# Side-chain swaps in a nanobody against a lipocalin-like protein

The target is a bacterial lipocalin-like domain-containing protein.

Target sequence: MEHLVQTKIKPFVGKWSILEMEAWDREYVNMEVPGYFSFNKDGRGSFQFGLVRGEMDCRLENVGGKARIEFSWEGQDELDPVNGRGWAVIEDEELRGRIFLHLGDDSGFRATRS

Starting nanobody (both chains are numbered sequentially): QVQLVETGGGLVQPGGSLRLSCTASGFTFSDHAMHWVRQAPGKGLEWLSGIIVEDDRTFYADSVKGRFTISRDNAKNTLYLQMNSLQPDDTAVYFCAKPRIGFGPRGFAYWGQGTQVTVSS

Backbone model:
Amino acid sequence: MEHLVQTKIKPFVGKWSILEMEAWDREYVNMEVPGYFSFNKDGRGSFQFGLVRGEMDCRLENVGGKARIEFSWEGQDELDPVNGRGWAVIEDEELRGRIFLHLGDDSGFRATRS
Amino acid sequence: QVQLVETGGGLVQPGGSLRLSCTASGFTFSDHAMHWVRQAPGKGLEWLSGIIVEDDRTFYADSVKGRFTISRDNAKNTLYLQMNSLQPDDTAVYFCAKPRIGFGPRGFAYWGQGTQVTVSS
Repeated sequence: MEHLVQTKIKPFVGKWSILEMEAWDREYVNMEVPGYFSFNKDGRGSFQFGLVRGEMDCRLENVGGKARIEFSWEGQDELDPVNGRGWAVIEDEELRGRIFLHLGDDSGFRATRS
Repeated sequence: QVQLVETGGGLVQPGGSLRLSCTASGFTFSDHAMHWVRQAPGKGLEWLSGIIVEDDRTFYADSVKGRFTISRDNAKNTLYLQMNSLQPDDTAVYFCAKPRIGFGPRGFAYWGQGTQVTVSS
């Protein structure tokens, strides 16, 4: 079980630099640090865009025959605690997905390997 | 109730300067990041600058770096934007903005009425 999960998560592992988000302009996304999503082999990860940063708890799913990483996260929008969920797939060598803030907005994103 | 009121806009020639002010009420001003954004005629919102609580660190969009300076006076609940070397492309309505948790898919949830800045010869 853990070996199969680790094998299937491997394509997602590493740091992905955000190219674009639907909800926020690129300069905001990169205002403090270059915006990113990072996934670890152990199913954890982290991200930051603008002043929003979080730590992810990831699971692999199969959606329509395609591997999809799904996650919940918790973190902060600057000093304010926030949490949510999201998902991503790999298409055309890009990480593409959506991130959701709990009881708030959501945004699509595209990212490339760092 | 959160209120943000921008002032200091006006008509200025290319190369000129203006200082915008934003007076805030309805929240603990010193506990929150504050930002300036603008909207040119027929365009979307453009983030310009932010100042965060941690050591009042400041950040700027490339289009305004070196020309604009964000600052704030927590005792007066006032945010400032000093704008130098203004050009016609800086013509826009300028807003100060405060983030709201989980609300503001364009990064910000609260806006003032805005103040018009017009740069023309």

The structures here, and the binding outcomes drawn from them, are computed rather than measured.

## Variant 1

Which better describes the nanobody with phenylalanine 59 to valine, proline 105 to lysine and arginine 106 to asparagine: a stronger predicted binder than the starting design, or a weaker one?

Result: A much weaker one, with no reliable placement predicted. The binder's Phe59, in CDR2, originally rests against target Met31 and Glu32, while its CDR3 residues Pro105 and Arg106 only graze target Ala23 and Trp24. Valine may be too small to replace the ring, though no swap is tested alone. The starting design remains the baseline.

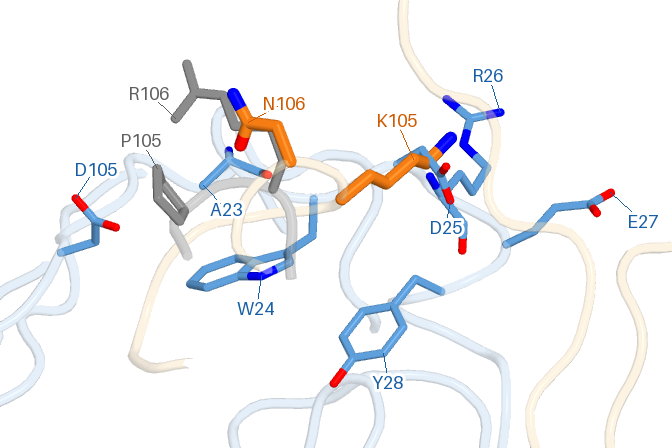
Binder swaps proline 105 to lysine and arginine 106 to asparagine are overlaid on the earlier pose, with old side chains gray, new ones orange, and target residues including Ala23 and Trp24 blue. The close-ups each come from a single predicted structure, whose polar contacts are dashed; the text goes by what most predictions agree on, which may be fewer bonds.

## Variant 2

Would glutamate 54 to phenylalanine, proline 105 to isoleucine and phenylalanine 108 to isoleucine be expected to mature the binder's affinity?

Result: No, predicted affinity erodes. Binder position 54, in CDR2, only brushes target Glu78 with either side chain. In CDR3, position 105 loses its light touch on target Ala23 and Trp24, and position 108 on target Tyr28. The new hydrophobic groups apparently find nothing to bury against, and the baseline stays.

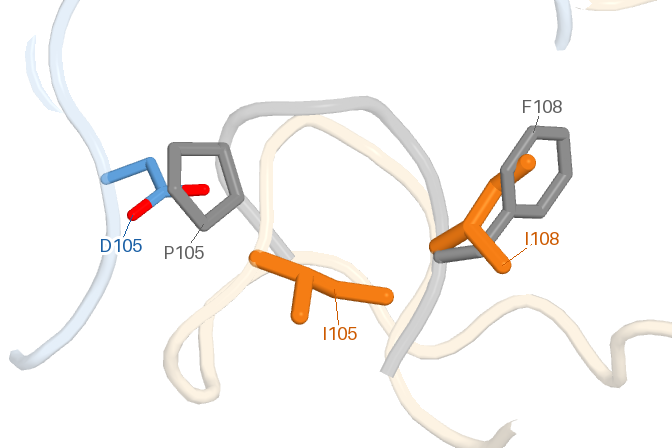
Binder swaps proline 105 to isoleucine and phenylalanine 108 to isoleucine appear with target Asp105, the old binder overlaid on the new pose.

## Variant 3

After isoleucine 52 to leucine and proline 105 to lysine, is the binder predicted to attach better?

Result: No, about as before. In CDR2, Leu52 keeps isoleucine's contact with target Leu51 but not Glu78, while binder Lys105 skims target Ala23 and Asp105. Binder Ala33 loses a backbone hydrogen bond to target Glu78, and binder Phe103 its packing against target Gly104. The contacts do not explain why these losses cost so little. Neither swap is kept.

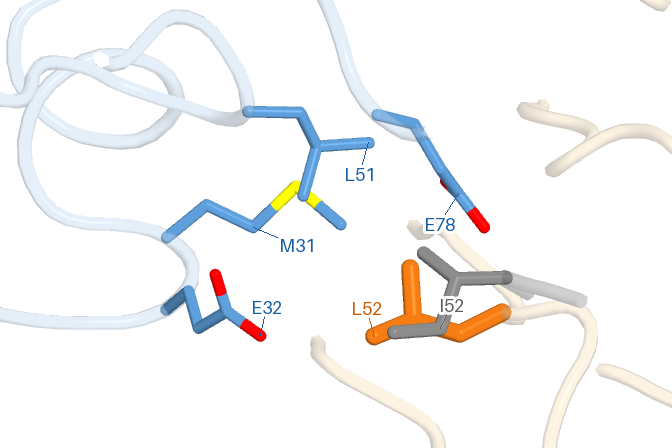
The binder swap isoleucine 52 to leucine is shown with target Met31, Glu32, Leu51 and Glu78.

## Variant 4

How does the binder with threonine 28 to serine and proline 99 to phenylalanine stack up against the baseline on predicted binding?

Result: Ahead of it. In CDR3, Pro99 hardly reaches target Asp77, whereas Phe99 lies against target Tyr28. This aromatic pairing, or simply freeing the backbone from proline, plausibly helps, since binder position 28, in CDR1, has no lasting contact before or after. Although binder Ile52 loses its packing against target Glu78, both swaps enter the baseline.

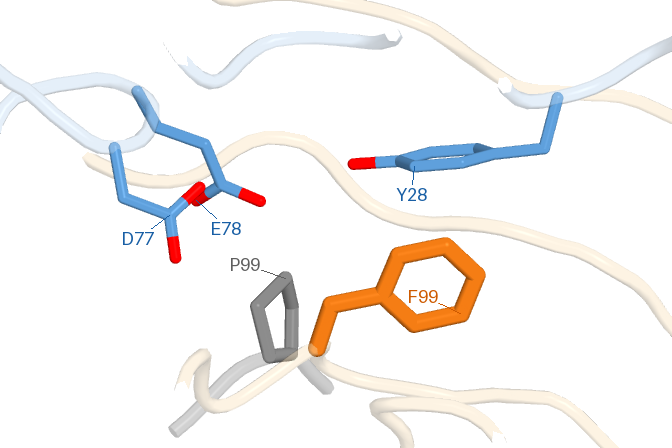
The binder swap proline 99 to phenylalanine is shown with target Tyr28, Asp77 and Glu78.

## Variant 5

Do arginine 57 to phenylalanine, phenylalanine 99 to proline and isoleucine 101 to arginine make a stronger predicted binder than the baseline, or a weaker one?

Result: A far weaker one, which cannot be modelled on the target with confidence. The swaps remove a salt bridge from CDR2's Arg57 to target Glu32, the ring against target Tyr28, and a CDR3 side chain grazing target Asp77 and Val82. Their effects cannot be separated, and all are dropped.

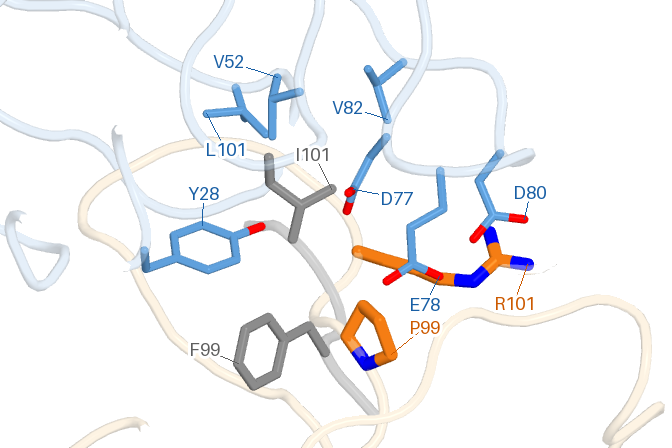
Binder swaps isoleucine 101 to arginine and phenylalanine 99 to proline are overlaid on the earlier pose with target Tyr28, Asp77 and Val82.

## Variant 6

Would phenylalanine 59 to isoleucine, glycine 104 to asparagine and proline 105 to histidine mature the binder's predicted affinity?

Result: No, it erodes sharply, and no dependable complex emerges. In the baseline's CDR3, Gly104 skims target Asp105 and Pro105 has no regular partner. As in variant 1, binder position 59 gives up the ring covering target Met31 and Glu32, suggesting that a branched side chain is a poor substitute. The CDR3 swaps could also reshape that loop. None is kept.

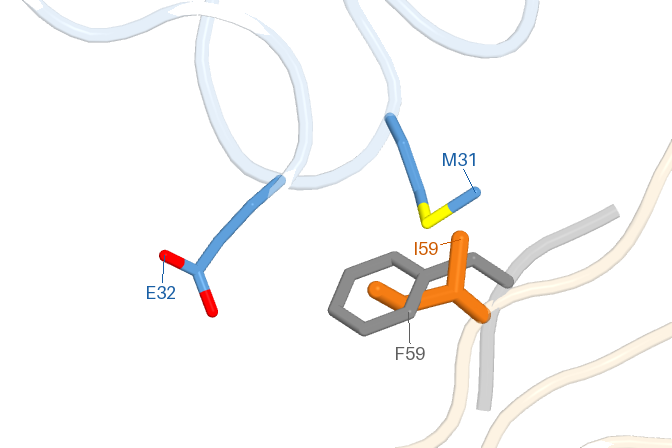
The binder swap phenylalanine 59 to isoleucine is shown with target Met31 and Glu32.

## Variant 7

After aspartate 31 to phenylalanine, phenylalanine 99 to tryptophan and glycine 107 to valine, is the binder expected to attach better?

Result: No, far less well, and its predicted position is uncertain. In the baseline, CDR1's Asp31 brushes target Leu79, binder Phe99 meets target Tyr28, and CDR3's Gly107 makes no consistent contact. Every swap adds bulk, so crowding or a distorted loop is a reasonable guess. The baseline stands.

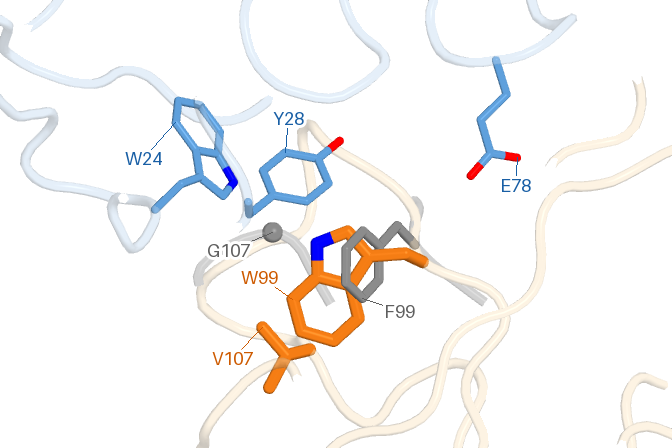
Binder swaps phenylalanine 99 to tryptophan and glycine 107 to valine appear with target Trp24, Tyr28 and Glu78.

## Variant 8

How does the binder with phenylalanine 103 to serine and arginine 106 to lysine compare with the baseline on predicted binding?

Result: Roughly level. In CDR3, position 103 loses its faint contact with target Leu103 and Asp105. Binder Arg106 forms a salt bridge with target Asp25, whereas Lys106 merely grazes target Asp105 and Asp106. A backbone hydrogen bond between binder Gly102 and target Asp105 also disappears. Retaining a positive charge near these acidic residues may soften the losses. Neither swap is carried forward.

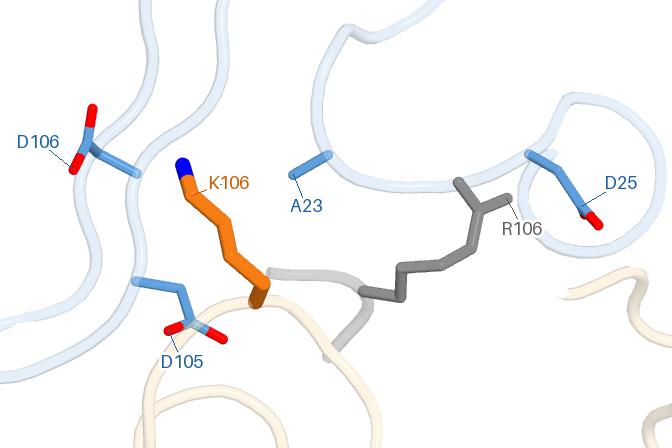
The binder swap arginine 106 to lysine is shown with target Ala23, Asp25, Asp105 and Asp106.

## Variant 9

Do phenylalanine 29 to isoleucine, isoleucine 52 to threonine and arginine 100 to serine give a stronger predicted binder than the baseline, or a weaker one?

Result: A stronger one, with a shifted computed pose. Binder Thr52 rests against both Leu51 and Glu78 of the target, where isoleucine reaches only Leu51. Its methyl and hydroxyl groups may suit this partly hydrophobic, partly charged patch. CDR1 position 29 has no lasting contact either way, and CDR3 position 100 stops brushing target Asp77.

Elsewhere, binder His32 gains a hydrogen bond to target Asp80. Binder Glu54 gains a backbone hydrogen bond to target Glu78, which replaces target Glu32 as its like-charged neighbor, while binder Ala33 and Gly102 lose their backbone bonds to the target. No swap earns sole credit, and all three join the baseline.

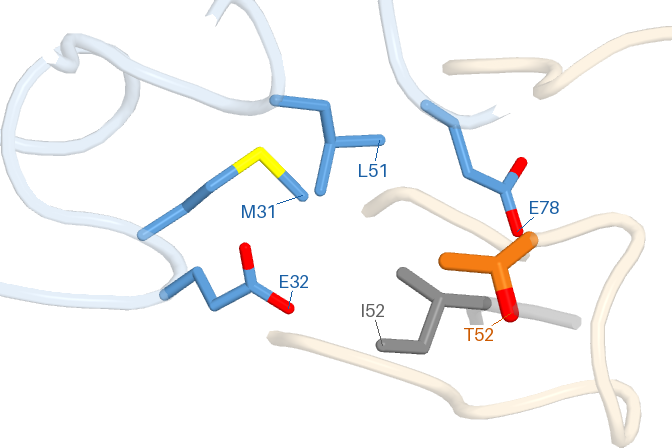
The binder swap isoleucine 52 to threonine is shown with target Met31, Glu32, Leu51 and Glu78.

## Variant 10

Would arginine 57 to leucine and phenylalanine 99 to serine be expected to mature the binder's affinity?

Result: Yes, predicted affinity improves, despite two lost contacts. Binder position 57 gives up its salt bridge to target Glu32 without finding another partner. Binder Phe99, by now resting on target Trp24, becomes a serine that only skims target Asp77 and Asp80. The pose shifts again: binder Ser100 now hydrogen-bonds to target Asp77 through backbone and side chain, and binder Gly104 makes a backbone hydrogen bond to target Asp105. A small residue at 99 may let CDR3 settle against these aspartates. Both swaps are kept.

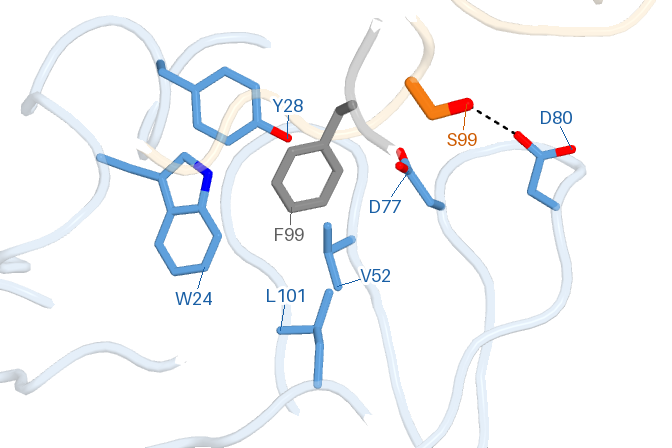
The binder swap phenylalanine 99 to serine is shown with target Trp24, Tyr28, Asp77 and Asp80.

## Variant 11

After threonine 52 to proline and glycine 102 to leucine, is the binder predicted to attach better?

Result: No, much less well, with no trustworthy model of the complex. In the baseline, binder Thr52 sits against target Leu51 and Glu78, and CDR3's Gly102 grazes target Ala23, Trp24 and Asp105. Proline could strain CDR2, and leucine may not fit where glycine does. Both are discarded.

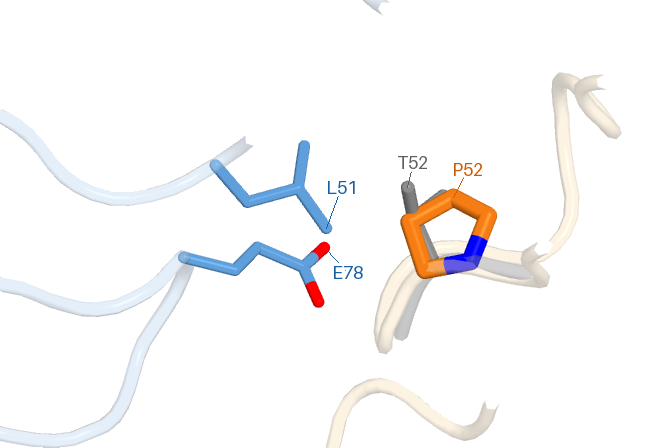
The binder swap threonine 52 to proline is overlaid on the earlier pose with target Leu51 and Glu78.

## Variant 12

How does the binder with phenylalanine 59 to glutamine, phenylalanine 103 to leucine and arginine 106 to proline stack up against the baseline on predicted binding?

Result: Far behind it, without a convincing placement. All three original residues work at the interface: binder Phe59 covers target Met31 and Glu32, binder Phe103 lies on target Ala23 and Trp24, and binder Arg106 leans on target Gly104 and Asp105, with a backbone hydrogen bond to the latter. Losing two rings probably costs packing, and proline has no backbone hydrogen to donate. The baseline holds.

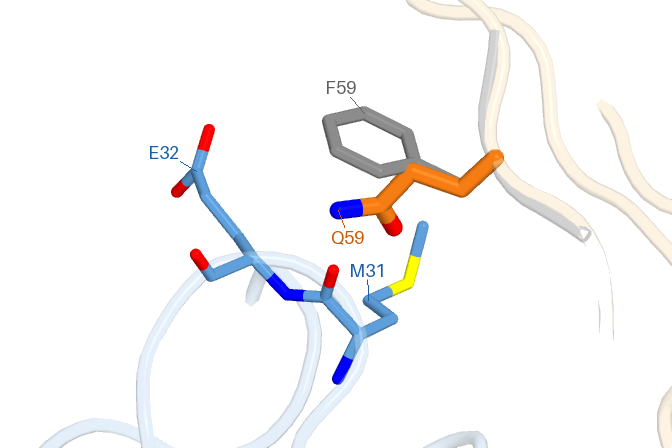
The binder swap phenylalanine 59 to glutamine is overlaid on the earlier pose with target Met31 and Glu32.

## Variant 13

Which better describes the nanobody with serine 99 to arginine and serine 100 to glycine: a stronger predicted binder than the baseline, or a weaker one?

Result: A far weaker one in the prediction. Binder Arg99 presses against target Asp77 and forms a salt bridge, where serine hardly makes contact. Binder Gly100, however, loses serine's hydrogen bonds to that same aspartate and only brushes it. The new charge pair apparently cannot offset those lost bonds, the added bulk or a looser loop. Both serines stay.

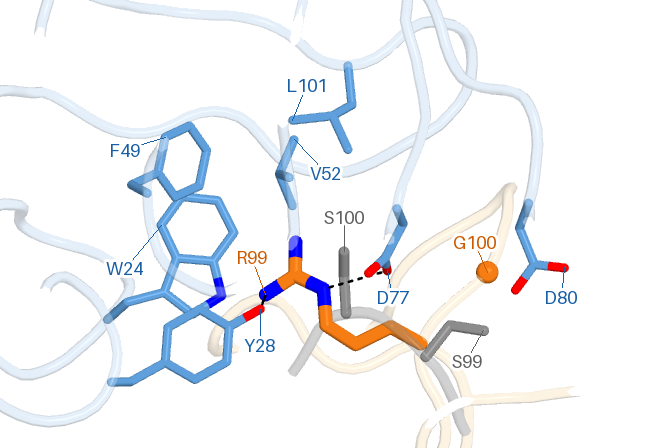
Binder swaps serine 99 to arginine and serine 100 to glycine appear with target Trp24, Tyr28, Asp77 and Asp80.

## Variant 14

Would threonine 52 to isoleucine, serine 99 to phenylalanine and arginine 106 to leucine mature the binder's predicted affinity?

Result: No, predicted affinity falls steeply. Binder Ile52 keeps threonine's contacts and Phe99 returns to target Tyr28, but binder Leu106 scarcely reaches target Asp105, which arginine holds closely. Binder Ser100 and His32 lose their hydrogen bonds to target Asp77 and Asp80 respectively, although binder Ile101 gains a backbone bond to Asp77. Hydrophobic bulk seems a poor trade for this polar network, and the baseline is unchanged.

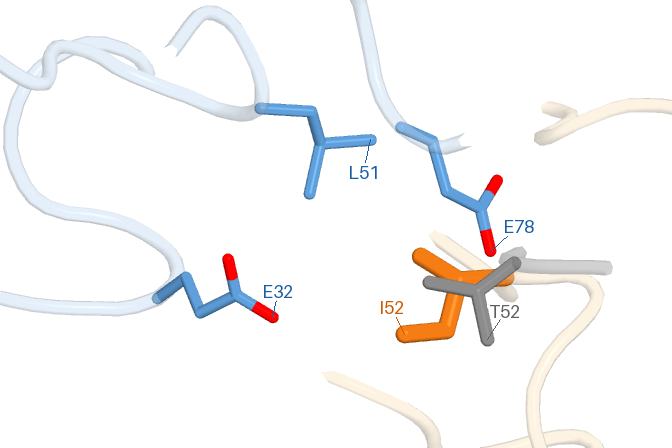
The binder swap threonine 52 to isoleucine is shown with target Glu32, Leu51 and Glu78.

## Variant 15

After serine 100 to lysine and phenylalanine 103 to aspartate, is the binder expected to attach better?

Result: No, far less well, and the modelled arrangement is unreliable. Lysine at binder position 100 complements target Asp77 in charge but may be too long to reproduce serine's hydrogen bonds. Aspartate at binder position 103 removes the ring from target Ala23 and Trp24 and may be repelled by the acidic surface. Neither is kept.

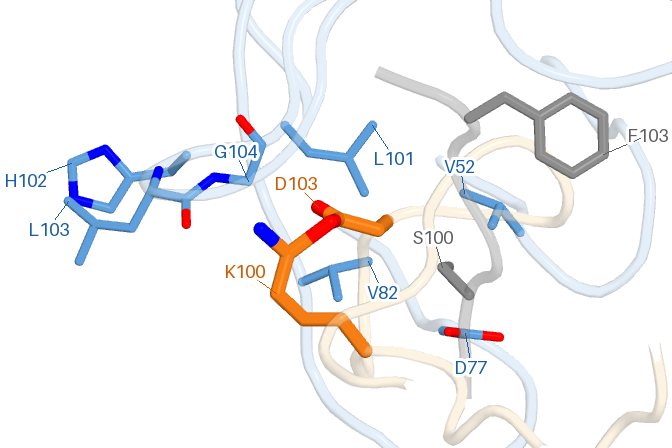
Binder swaps serine 100 to lysine and phenylalanine 103 to aspartate are overlaid on the earlier pose with target Asp77, Val82, Leu103 and Gly104.

## Variant 16

How does the binder with isoleucine 101 to threonine and glycine 104 to alanine compare with the baseline on predicted binding?

Result: Far behind it, with no settled position on the target. In the baseline, binder Ile101 only grazes target Trp24, while binder Gly104 makes a backbone hydrogen bond to target Asp105. That bond might need a loop shape that only glycine adopts easily, though the loss of isoleucine could also matter. Both swaps are dropped.

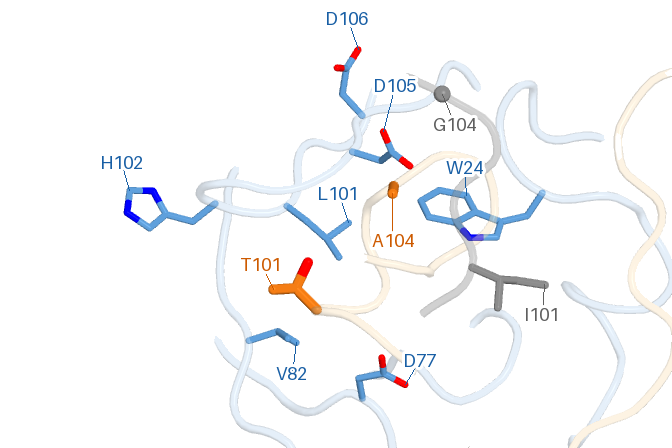
Binder swaps isoleucine 101 to threonine and glycine 104 to alanine are overlaid on the earlier pose with target Trp24, Asp77 and Asp105.

## What this target wants from a binder

The best design is variant 10, predicted to bind far better than the start. It carries threonine 28 to serine, phenylalanine 29 to isoleucine, isoleucine 52 to threonine, arginine 57 to leucine, proline 99 to serine and arginine 100 to serine.

Final sequence: QVQLVETGGGLVQPGGSLRLSCTASGFSISDHAMHWVRQAPGKGLEWLSGITVEDDLTFYADSVKGRFTISRDNAKNTLYLQMNSLQPDDTAVYFCAKSSIGFGPRGFAYWGQGTQVTVSS

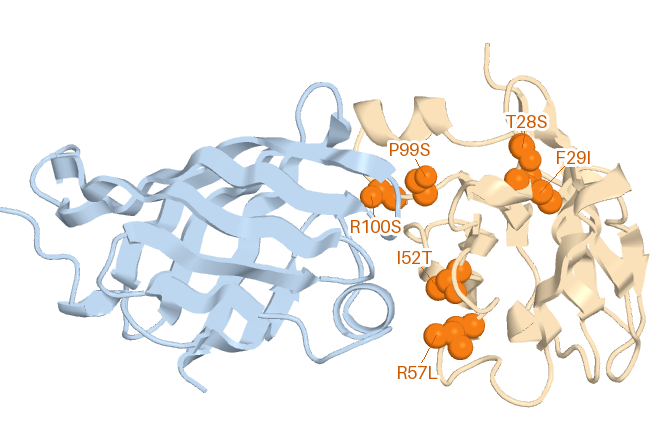
The final complex has the target in pale blue and the binder in pale orange, with side chains that differ from the start as orange spheres.

The predictions favor aromatic packing around target Ala23 to Glu32. Binder Trp47, in the framework, covers target Glu27, Tyr28 and Met31, and binder His35 also meets Met31, though neither binder residue is varied. Binder Phe59 lies on target Met31 and Glu32, and binder Phe103 on target Ala23 and Trp24.

Against the other acidic residues, they favor hydrogen bonds from compact polar side chains and the backbone. Binder Ser100 engages target Asp77, and binder His32 target Asp80. Target Glu78 is held by binder Thr52's packing and the backbone of Val53 and Glu54, and target Asp105 by the backbone of binder Gly104, Arg106 and Gly107.

They disfavor replacing binder Phe59, enlarging the CDR3 glycines, or putting bulk at binder positions 99 and 100 once this network has formed. Salt bridges alone are a poor guide, since one variant improves while losing one and another declines while gaining one. Because every variant combines swaps, these preferences for individual positions remain inferences.